# Tuning a nanobody against ribosomal protein S25e

A lone phenylalanine was the only aromatic residue in a helical site otherwise lined with aliphatic, polar and charged side chains. The site belonged to the target, 30S ribosomal protein S25e from Thermoprotei, and the binder was a nanobody.

Target sequence: MVRNKPGKKESSGASRVSIASQIDLTLELIKRFERDLKRGAFNILTPYTLAQAYNIRISVAKKLLREAANRKLLVLYSGGRTPIYIKA

Starting nanobody: EVQLVESGGGLVQPGGSLRLSCAASGRTDRIVFMAWFRQAPGQEREFVAGIDLFLGTRLYADSVRGRFTNSRDNSKNTLYLQMNSLRAEDTAVYYCAAYVLDDDDDGDDVKITKYWGQGTLVTVSS

Predicted structure:
């Protein structure tokens, strides 16, 4: 069998998260978030507390919270520098 | 139940462009990810491009990066694929997929269900 495996710098496939893995990670994050909201795991959320709970970047947490509010899964209680969301 | 209808396929010369559309209807408020896949004869269906509707992240297969652009029109629940600099190897049936978040049978869990359109043929030939 001819070993035709690209090196780390010659191919990013072996050293990067594959497209399939990126999709799965994204879907699992959304599933986890929706499941936790459905189960009442959070009374109050900020981007910081969600980021800490999920070990994700604050920018990702902000996007999750904003879209959840758009879908009426959460309600923005107080805006500003640190937005506060409560369950809908 | 989500229905997906693709359009915009056709015959184009190498180096040309096409724009595919995927119109979603039904329970579209539960769609969390939308994507384009393609299947050439004798090959497995492969991912082309996708968009995460929560995070807004756009993903592309390496073979199309820089040539194809995925976009969405929120008001029409429509996913677009702008395909530029087309090559013979882009010839395939292109399928739209929607990933829908549903309640699990357990009542307090959720699951992802994938829905497919019927496909639109893209032929790149001189």
């Amino acid at each position: 069998m001819v070993r035709n495996k690209p090196g780390k710098k010659e191919s990013s496939g072996a050293s990067r998260v594959s497209i399939a893995s990126q999709i799965d990670l994204t879907l699992e994050l959304i599933k986890r978030f929706e499941r936790d909201l459905k189960r009442g795991a959070f009374n109050i959320l900020t981007p910081y507390t969600l980021a800490q709970a999920y070990n994700i970047r604050i920018s990702v947490a902000k996007k999750l919270l904003r879209e959840a509010a758009n879908r009426k899964l959460l309600v923005l209680y107080s805006g500003g520098r640190t937005p506060i969301y409560i369950k809908a | 139940e989500v229905q997906l209808v693709e359009s915009g396929g056709g015959l184009v010369q190498p180096g040309g462009s096409l724009r595919l559309s995927c119109a979603a209807s039904g329970r579209t408020d539960r769609i969390v990810f939308m994507a384009w896949f393609r299947q050439a004869p004798g090959q497995e269906r492969e991912f082309v491009a996708g968009i995460d509707l929560f995070l807004g992240t756009r993903l592309y297969a390496d073979s199309v990066r820089g040539r194809f652009t995925n976009s969405r029109d929120n008001s029409k629940n429509t996913l677009y694929l702008q395909m530029n600099s087309l090559r013979a190897e882009d010839t395939a049936v292109y399928y739209c997929a929607a990933y829908v978040l549903d309640d699990d049978d357990d009542g307090d869990d959720v699951k992802i269900t994938k829905y497919w359109g019927q496909g639109t043929l893209v032929t790149v030939s001189s």

All structures and binding changes here were computed predictions, with nothing measured in the lab. Each design was compared with the parent, meaning the best sequence so far. Mutations are always in the binder, which is numbered sequentially rather than by an antibody scheme.

## Design 1: Phe33→Tyr + Phe54→Gly + Leu55→Arg

Binder Phe33, in CDR1, rested on target Ile23. In CDR2, Phe54 lay against target Ile30, Leu64, Glu67 and Arg71, and Leu55 against Val60 and Leu64.

This variant's predicted grip was far looser than before, and it could not be placed reliably. Removing a ring and bringing charge to a greasy patch probably both hurt.

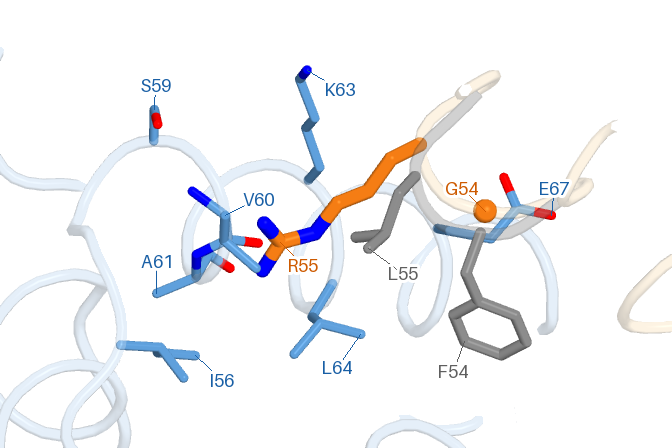
Phe54→Gly + Leu55→Arg overlaid on the parent's pose near target Val60, Lys63, Leu64 and Glu67, with old side chains gray, new ones orange and target residues blue. Dashes in these pictures mark polar contacts in a single prediction; a bond that most other predictions lack is treated as absent in the text.

## Design 2: Val32→Ile + Phe33→Met + Asp102→Glu

Binder Val32 touched target Ile30 and binder Phe33 touched target Ile23, while Asp102 in CDR3 had no lasting partner.

The mutant was predicted to hold on more tightly and became the parent. Ile32 added target Leu27, Met33 spread across target Ile23, Thr26 and Leu27, and Glu102 stayed unengaged. Fuller coverage of the helix's hydrophobic face was the likely benefit, though no mutation was tested alone.

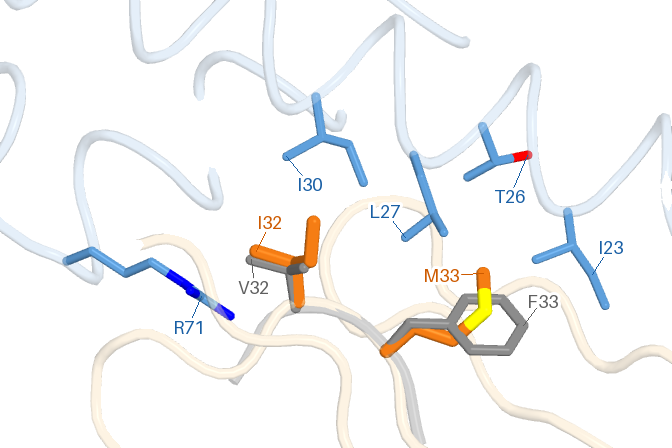
Val32→Ile + Phe33→Met beside target Ile23, Thr26, Leu27 and Ile30.

## Design 3: Asp52→Ile + Phe54→Tyr + Leu101→Ile

In CDR2, Asp52 sat against target Thr26, and Phe54 now reached target Glu34 too. Leu101 in CDR3 contacted target Lys31 and Glu34.

All told, this variant bound more strongly in the model, and its mutations were carried forward. Tyr54 kept the ring's contacts, added target Phe33 and hydrogen-bonded to Glu34. Ile52 still met Thr26, while Ile101 retained only Glu34. The new hydrogen bond and an uncharged side chain beside Thr26 could each have helped.

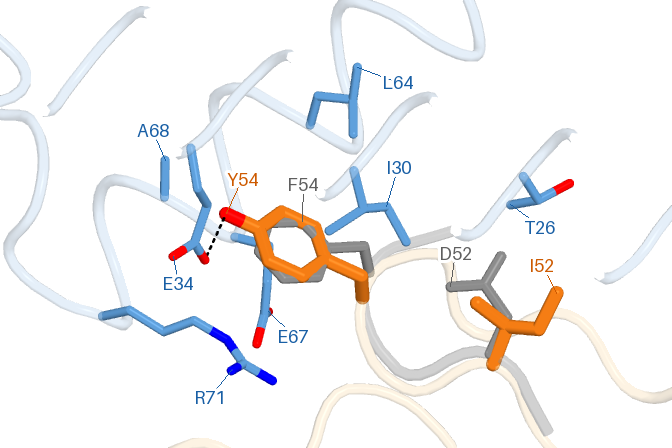
Asp52→Ile + Phe54→Tyr among target Thr26, Ile30, Glu34, Leu64, Glu67 and Arg71.

## Design 4: Asp29→Glu + Leu59→Phe + Tyr99→His

Asp29 in CDR1 grazed target Arg71, Leu59 in CDR2 touched target Ile23, and Tyr99 in CDR3 leaned on target Leu27.

Predicted engagement was comparable to that of the parent, which was kept. Glu29 made a backbone hydrogen bond to Arg71, Phe59 added target Ile19 and Gln22, and His99 stayed on Leu27. Extra contact here apparently bought little.

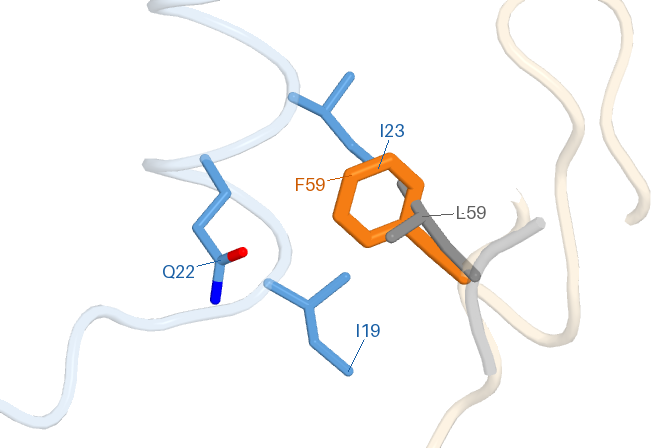
Leu59→Phe beside target Ile19, Gln22 and Ile23.

## Design 5: Tyr54→Gly + Asp109→Tyr + Val110→Asp

Tyr54 bridged the helices carrying target Ile30 and Leu64. In CDR3, Asp109 formed a salt bridge with target Arg35 and a backbone hydrogen bond with Lys38, while Val110 lay against target Lys31 and Arg35.

The new sequence was predicted to bind much more loosely. Gly54 only skimmed target Lys63 and Glu67, Tyr109 hardly reached Arg35, and Asp110 held Lys31 alone. Losing the ring while loosening CDR3 probably weakened both regions.

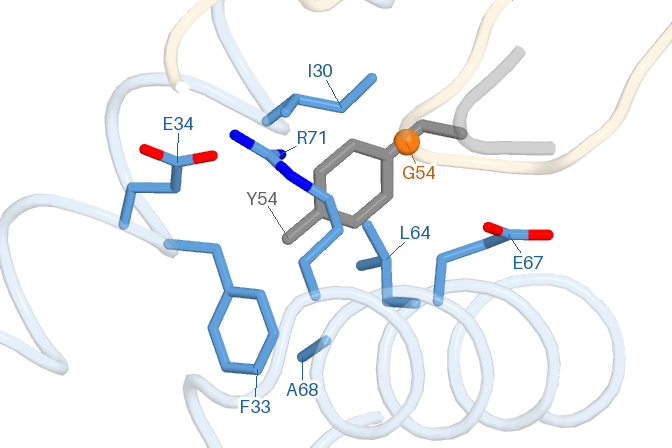
Tyr54→Gly amid target Ile30, Phe33, Glu34, Leu64, Glu67 and Arg71.

## Design 6: Ile31→Leu + Tyr99→Trp + Asp103→Asn

Binder Ile31 made a backbone hydrogen bond to target Arg71, Tyr99 touched target Leu27, and Asp103 paired with target Lys38.

The modelled grip was about the same, so the parent stayed. Leu31 kept the hydrogen bond, which does not involve its side chain, and Trp99 still met Leu27. Asn103 gave up the salt bridge, suggesting that this charge pair contributed little.

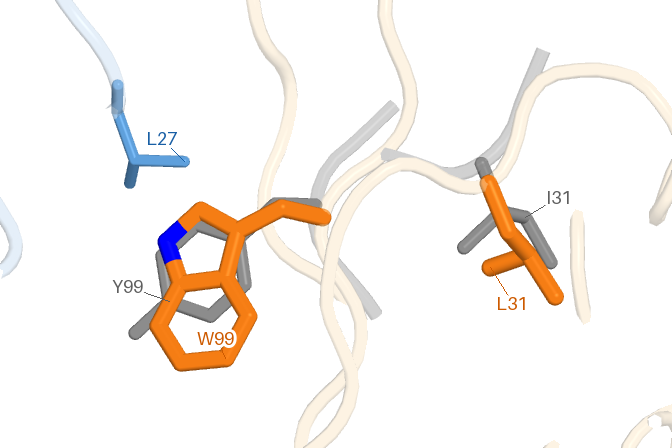
Ile31→Leu + Tyr99→Trp, shown with target Leu27.

## Design 7: Tyr54→Leu + Asp103→Trp + Val110→Asp

Tyr54 hydrogen-bonded to target Glu34, Asp103 paired with target Lys38, and Val110 covered target Lys31 and Arg35.

After these mutations, the binder was expected to hold on far more loosely. Leu54 kept target Ile30, Glu67 and Arg71 but lost Phe33, Glu34 and Leu64. Trp103 lay along target Glu34, Arg35 and Lys38, and Asp110 took over the Arg35 salt bridge from Asp109. These gains apparently could not offset the missing ring and CDR3's lost backbone hydrogen bonds to target Lys38 and Arg39.

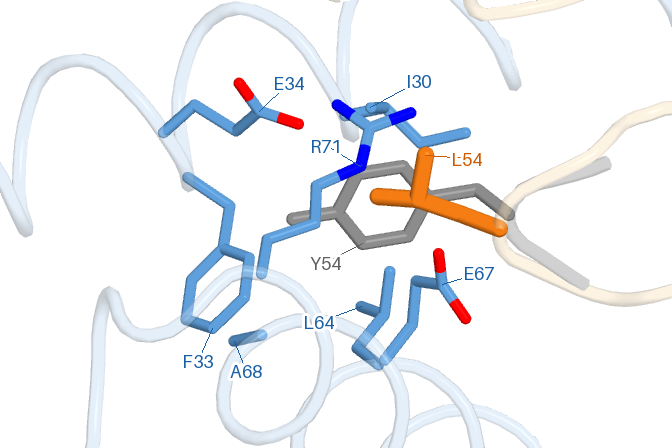
Tyr54→Leu amid target Ile30, Phe33, Glu34, Leu64, Glu67 and Arg71.

## Design 8: Ile101→Asn + Asp103→Gln + Val110→Tyr

Within CDR3, Ile101 touched target Glu34, Asp103 paired with target Lys38, and Val110 rested on target Lys31 and Arg35.

Overall, predicted binding was essentially no different, and the parent remained. Asn101 hydrogen-bonded to Glu34, while Gln103 only brushed Lys38. Tyr110 preserved valine's contacts and added Lys38, plausibly because a ring can also lie along the hydrocarbon stems of lysine and arginine.

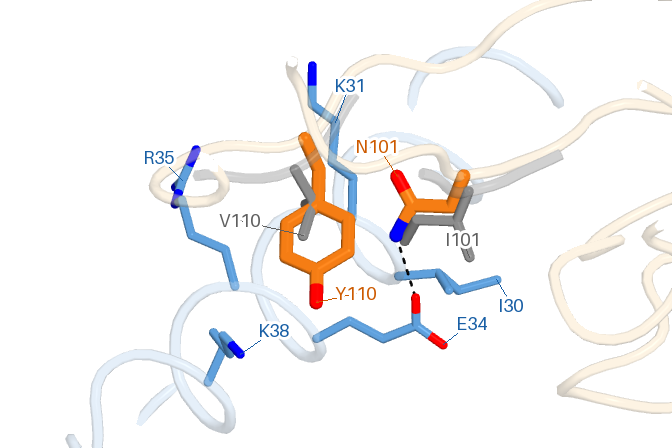
Ile101→Asn + Val110→Tyr beside target Lys31, Glu34, Arg35 and Lys38.

## Design 9: Tyr54→Gly + Leu55→Pro + Asp104→Thr

Tyr54 spanned the target's two helices, Leu55 lay on target Lys63 and Leu64, and Asp104 in CDR3 grazed target Lys38.

Computed engagement fell far below the parent's. Gly54 made only glancing contact, and Pro55 traded Leu64 for target Thr26 and a backbone hydrogen bond to Lys63. Binder Ile31 lost its bond to target Arg71. Thr104 remained marginal, so the stripped CDR2 was the likelier cause.

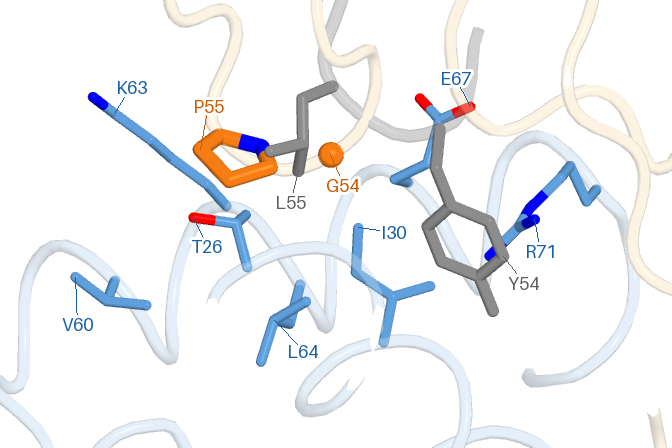
Tyr54→Gly + Leu55→Pro near target Thr26, Ile30, Lys63, Leu64 and Glu67.

## Design 10: Tyr54→Met + Ile101→Lys + Ile112→Val

Tyr54 and Ile101 both met target Glu34, and Ile112 in CDR3 contacted target Leu27 and Lys31.

This sequence bound much more loosely in the prediction. Met54 kept only the contacts that leucine had, and Val112 no longer reached Leu27. Lys101 gained a salt bridge to Glu34, but CDR3's backbone bonds to target Lys38 and Arg39 disappeared. A flexible hydrophobic chain seemed a poor substitute for a flat ring.

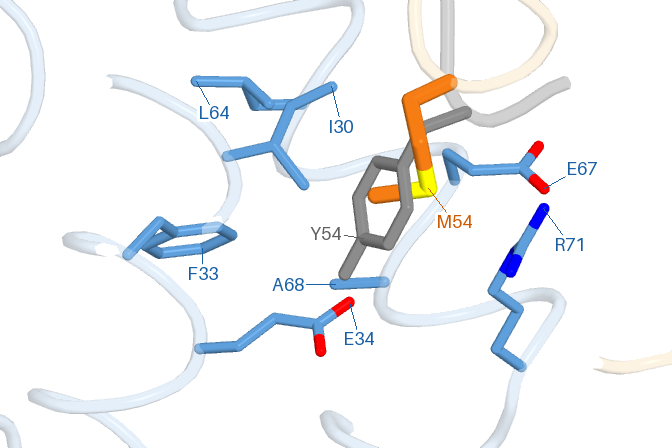
Tyr54→Met amid target Ile30, Phe33, Glu34, Leu64, Glu67 and Arg71.

## Design 11: Ile52→Leu + Leu55→Pro + Ile112→Ala

Ile52 touched target Thr26, Leu55 touched target Lys63 and Leu64, and Ile112 touched target Leu27 and Lys31.

The variant's computed grip was far looser, with no dependable binding position. Proline may have distorted CDR2 while alanine left a gap beside Leu27, so even an intact Tyr54 seemed insufficient alone.

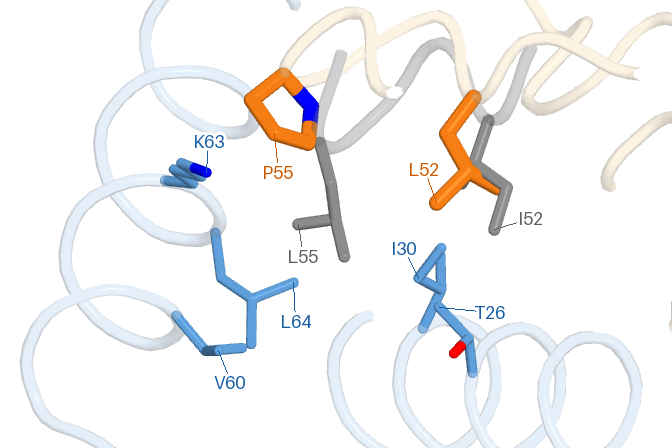
Ile52→Leu + Leu55→Pro overlaid on the parent's pose near target Thr26, Lys63 and Leu64.

## Design 12: Ile31→Tyr + Leu59→Val + Asp109→Ala

Binder Ile31 bonded through its backbone to target Arg71, Leu59 touched target Ile23, and Asp109 engaged target Arg35 and Lys38.

The mutant was predicted to hold on about as tightly as the parent, which was retained. Tyr31 and Ala109 preserved their backbone hydrogen bonds, and Val59 touched target Ile19 and Ile23. The salt bridge to Arg35 vanished and so appeared dispensable.

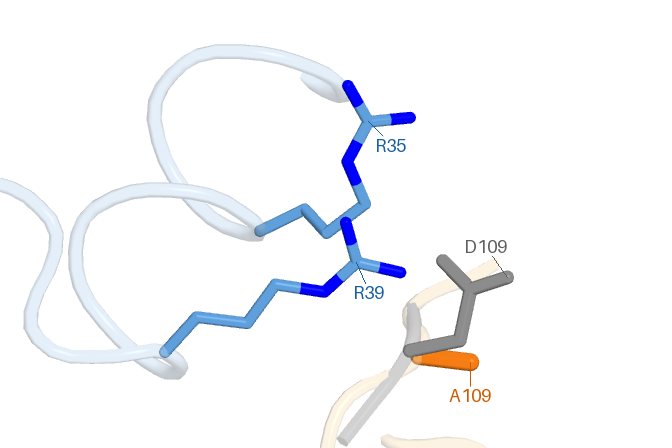
Asp109→Ala near target Arg35 and Arg39.

## Design 13: Ile32→Glu + Leu59→Ser + Ile112→Pro

Binder Ile32 covered target Leu27 and Ile30, Leu59 met target Ile23, and Ile112 met target Leu27 and Lys31.

All told, predicted binding was far weaker, and no trustworthy complex emerged. Burying glutamate against hydrophobic residues is costly, and serine and proline probably removed further packing along the same helix.

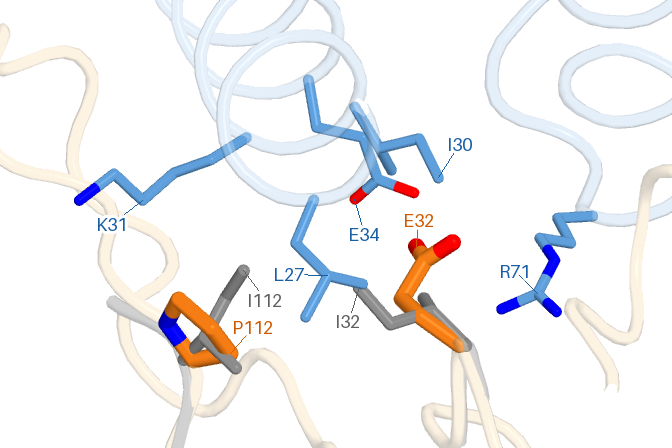
Ile32→Glu + Ile112→Pro overlaid on the parent's pose near target Leu27, Ile30 and Lys31.

## Design 14: Tyr54→Arg + Ile101→Glu + Asp103→Trp

Tyr54 lay between target Glu34 and Arg71, Ile101 touched Glu34, and Asp103 paired with target Lys38.

Modelled engagement was greatly reduced, and the binder shifted. Arg54 formed a salt bridge with Glu34 but sat near the positive Arg71, while Glu101 approached the negative Glu34. Trp103 gained packing, yet CDR1 lost contacts with target Ile30 and Arg71. Repulsion probably compounded the loss of the ring.

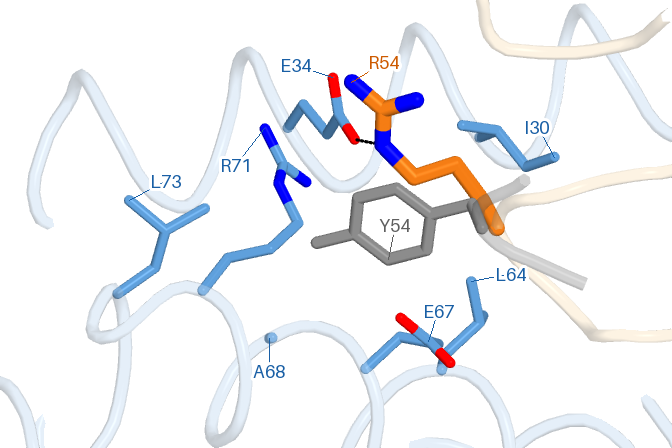
Tyr54→Arg among target Ile30, Glu34, Leu64, Glu67 and Arg71.

## Design 15: Ile32→Met + Asp109→Leu + Val110→Ser

Ile32 rested on target Leu27 and Ile30, while Asp109 and Val110 together engaged target Lys31, Arg35 and Lys38.

The resulting sequence was expected to bind much more loosely. Met32 kept both partners, but Leu109 scarcely touched Arg35 and lost Lys38, and Ser110 held only Lys31. Since alanine had been tolerated at 109, the small polar residue at 110 was a plausible culprit, although leucine or methionine may also have fitted poorly.

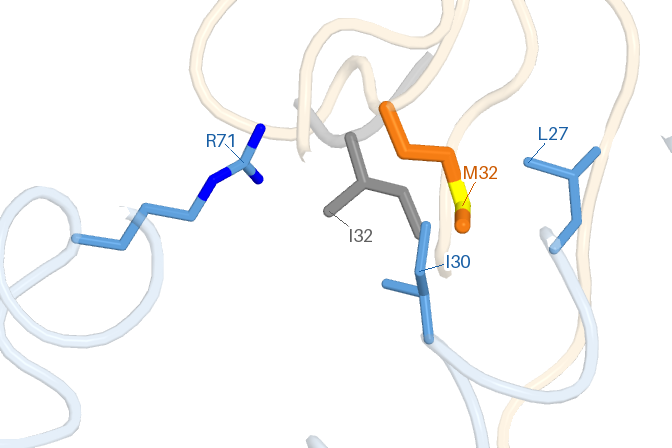
Ile32→Met beside target Leu27, Ile30 and Arg71.

## Design 16: Ile101→Tyr + Gly107→Ala + Asp108→Glu

In CDR3, Ile101 touched target Glu34, Gly107 skimmed target Lys38, and Asp108 lay against target Arg39 with a backbone hydrogen bond.

The predicted grip was far looser than before. Tyr101 hydrogen-bonded to Glu34 and Ala107 still skimmed Lys38, but Glu108 lost its hold on Arg39, and Asp109 its bond to Lys38. Replacing the flexible glycine may have reshaped the loop, though the contacts did not fully explain so large a drop.

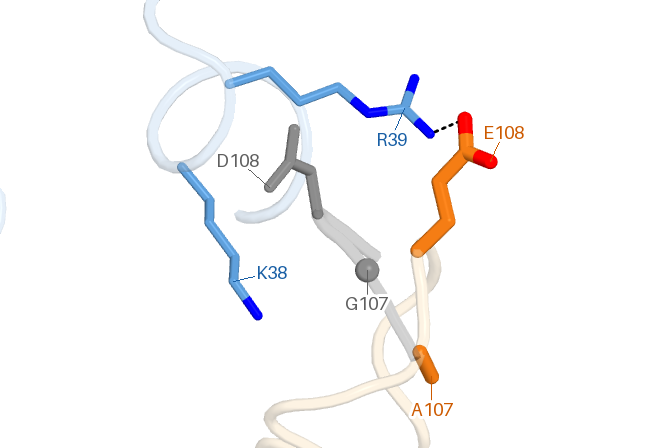
Gly107→Ala + Asp108→Glu near target Lys38 and Arg39.

## The best design and what the target wants

Design 3 was the best overall, improving on the start in predicted binding through Val32→Ile + Phe33→Met + Asp52→Ile + Phe54→Tyr + Leu101→Ile + Asp102→Glu.

Its sequence: EVQLVESGGGLVQPGGSLRLSCAASGRTDRIIMMAWFRQAPGQEREFVAGIILYLGTRLYADSVRGRFTNSRDNSKNTLYLQMNSLRAEDTAVYYCAAYVIEDDDDGDDVKITKYWGQGTLVTVSS

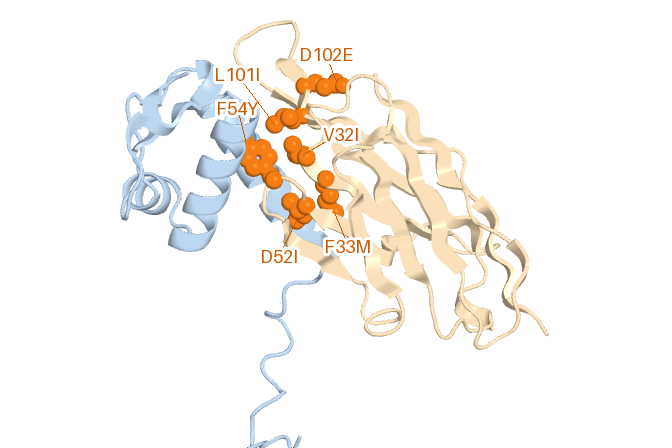
The whole final complex, with the target pale blue, the binder pale orange and side chains that differ from the start as orange spheres.

Because mutations came in groups, these preferences are inferences. The predictions most consistently favored an aromatic ring at binder position 54, with tyrosine both packing between target Ile30 and Leu64 and hydrogen-bonding to Glu34. Every design with glycine, leucine, methionine or arginine there fared far worse.

They also favored hydrophobic cover of target Ile23, Thr26, Leu27 and Ile30 by binder Ile32, Met33, Ile52 and Ile112, with framework Phe47 on target Ile19 and Ile23, and Leu55 on target Leu64. In CDR3, they favored valine or tyrosine at 110 against target Lys31 and Arg35, and an unchanged Gly107 and Asp108 beside target Lys38 and Arg39.

Binder positions 29, 31, 59 and 99 tolerated some variety, and the salt bridges from 103 and 109 looked optional. The predictions argued against charge on the hydrophobic face, proline or arginine at 55, small polar residues at 110, and shrinking Ile112.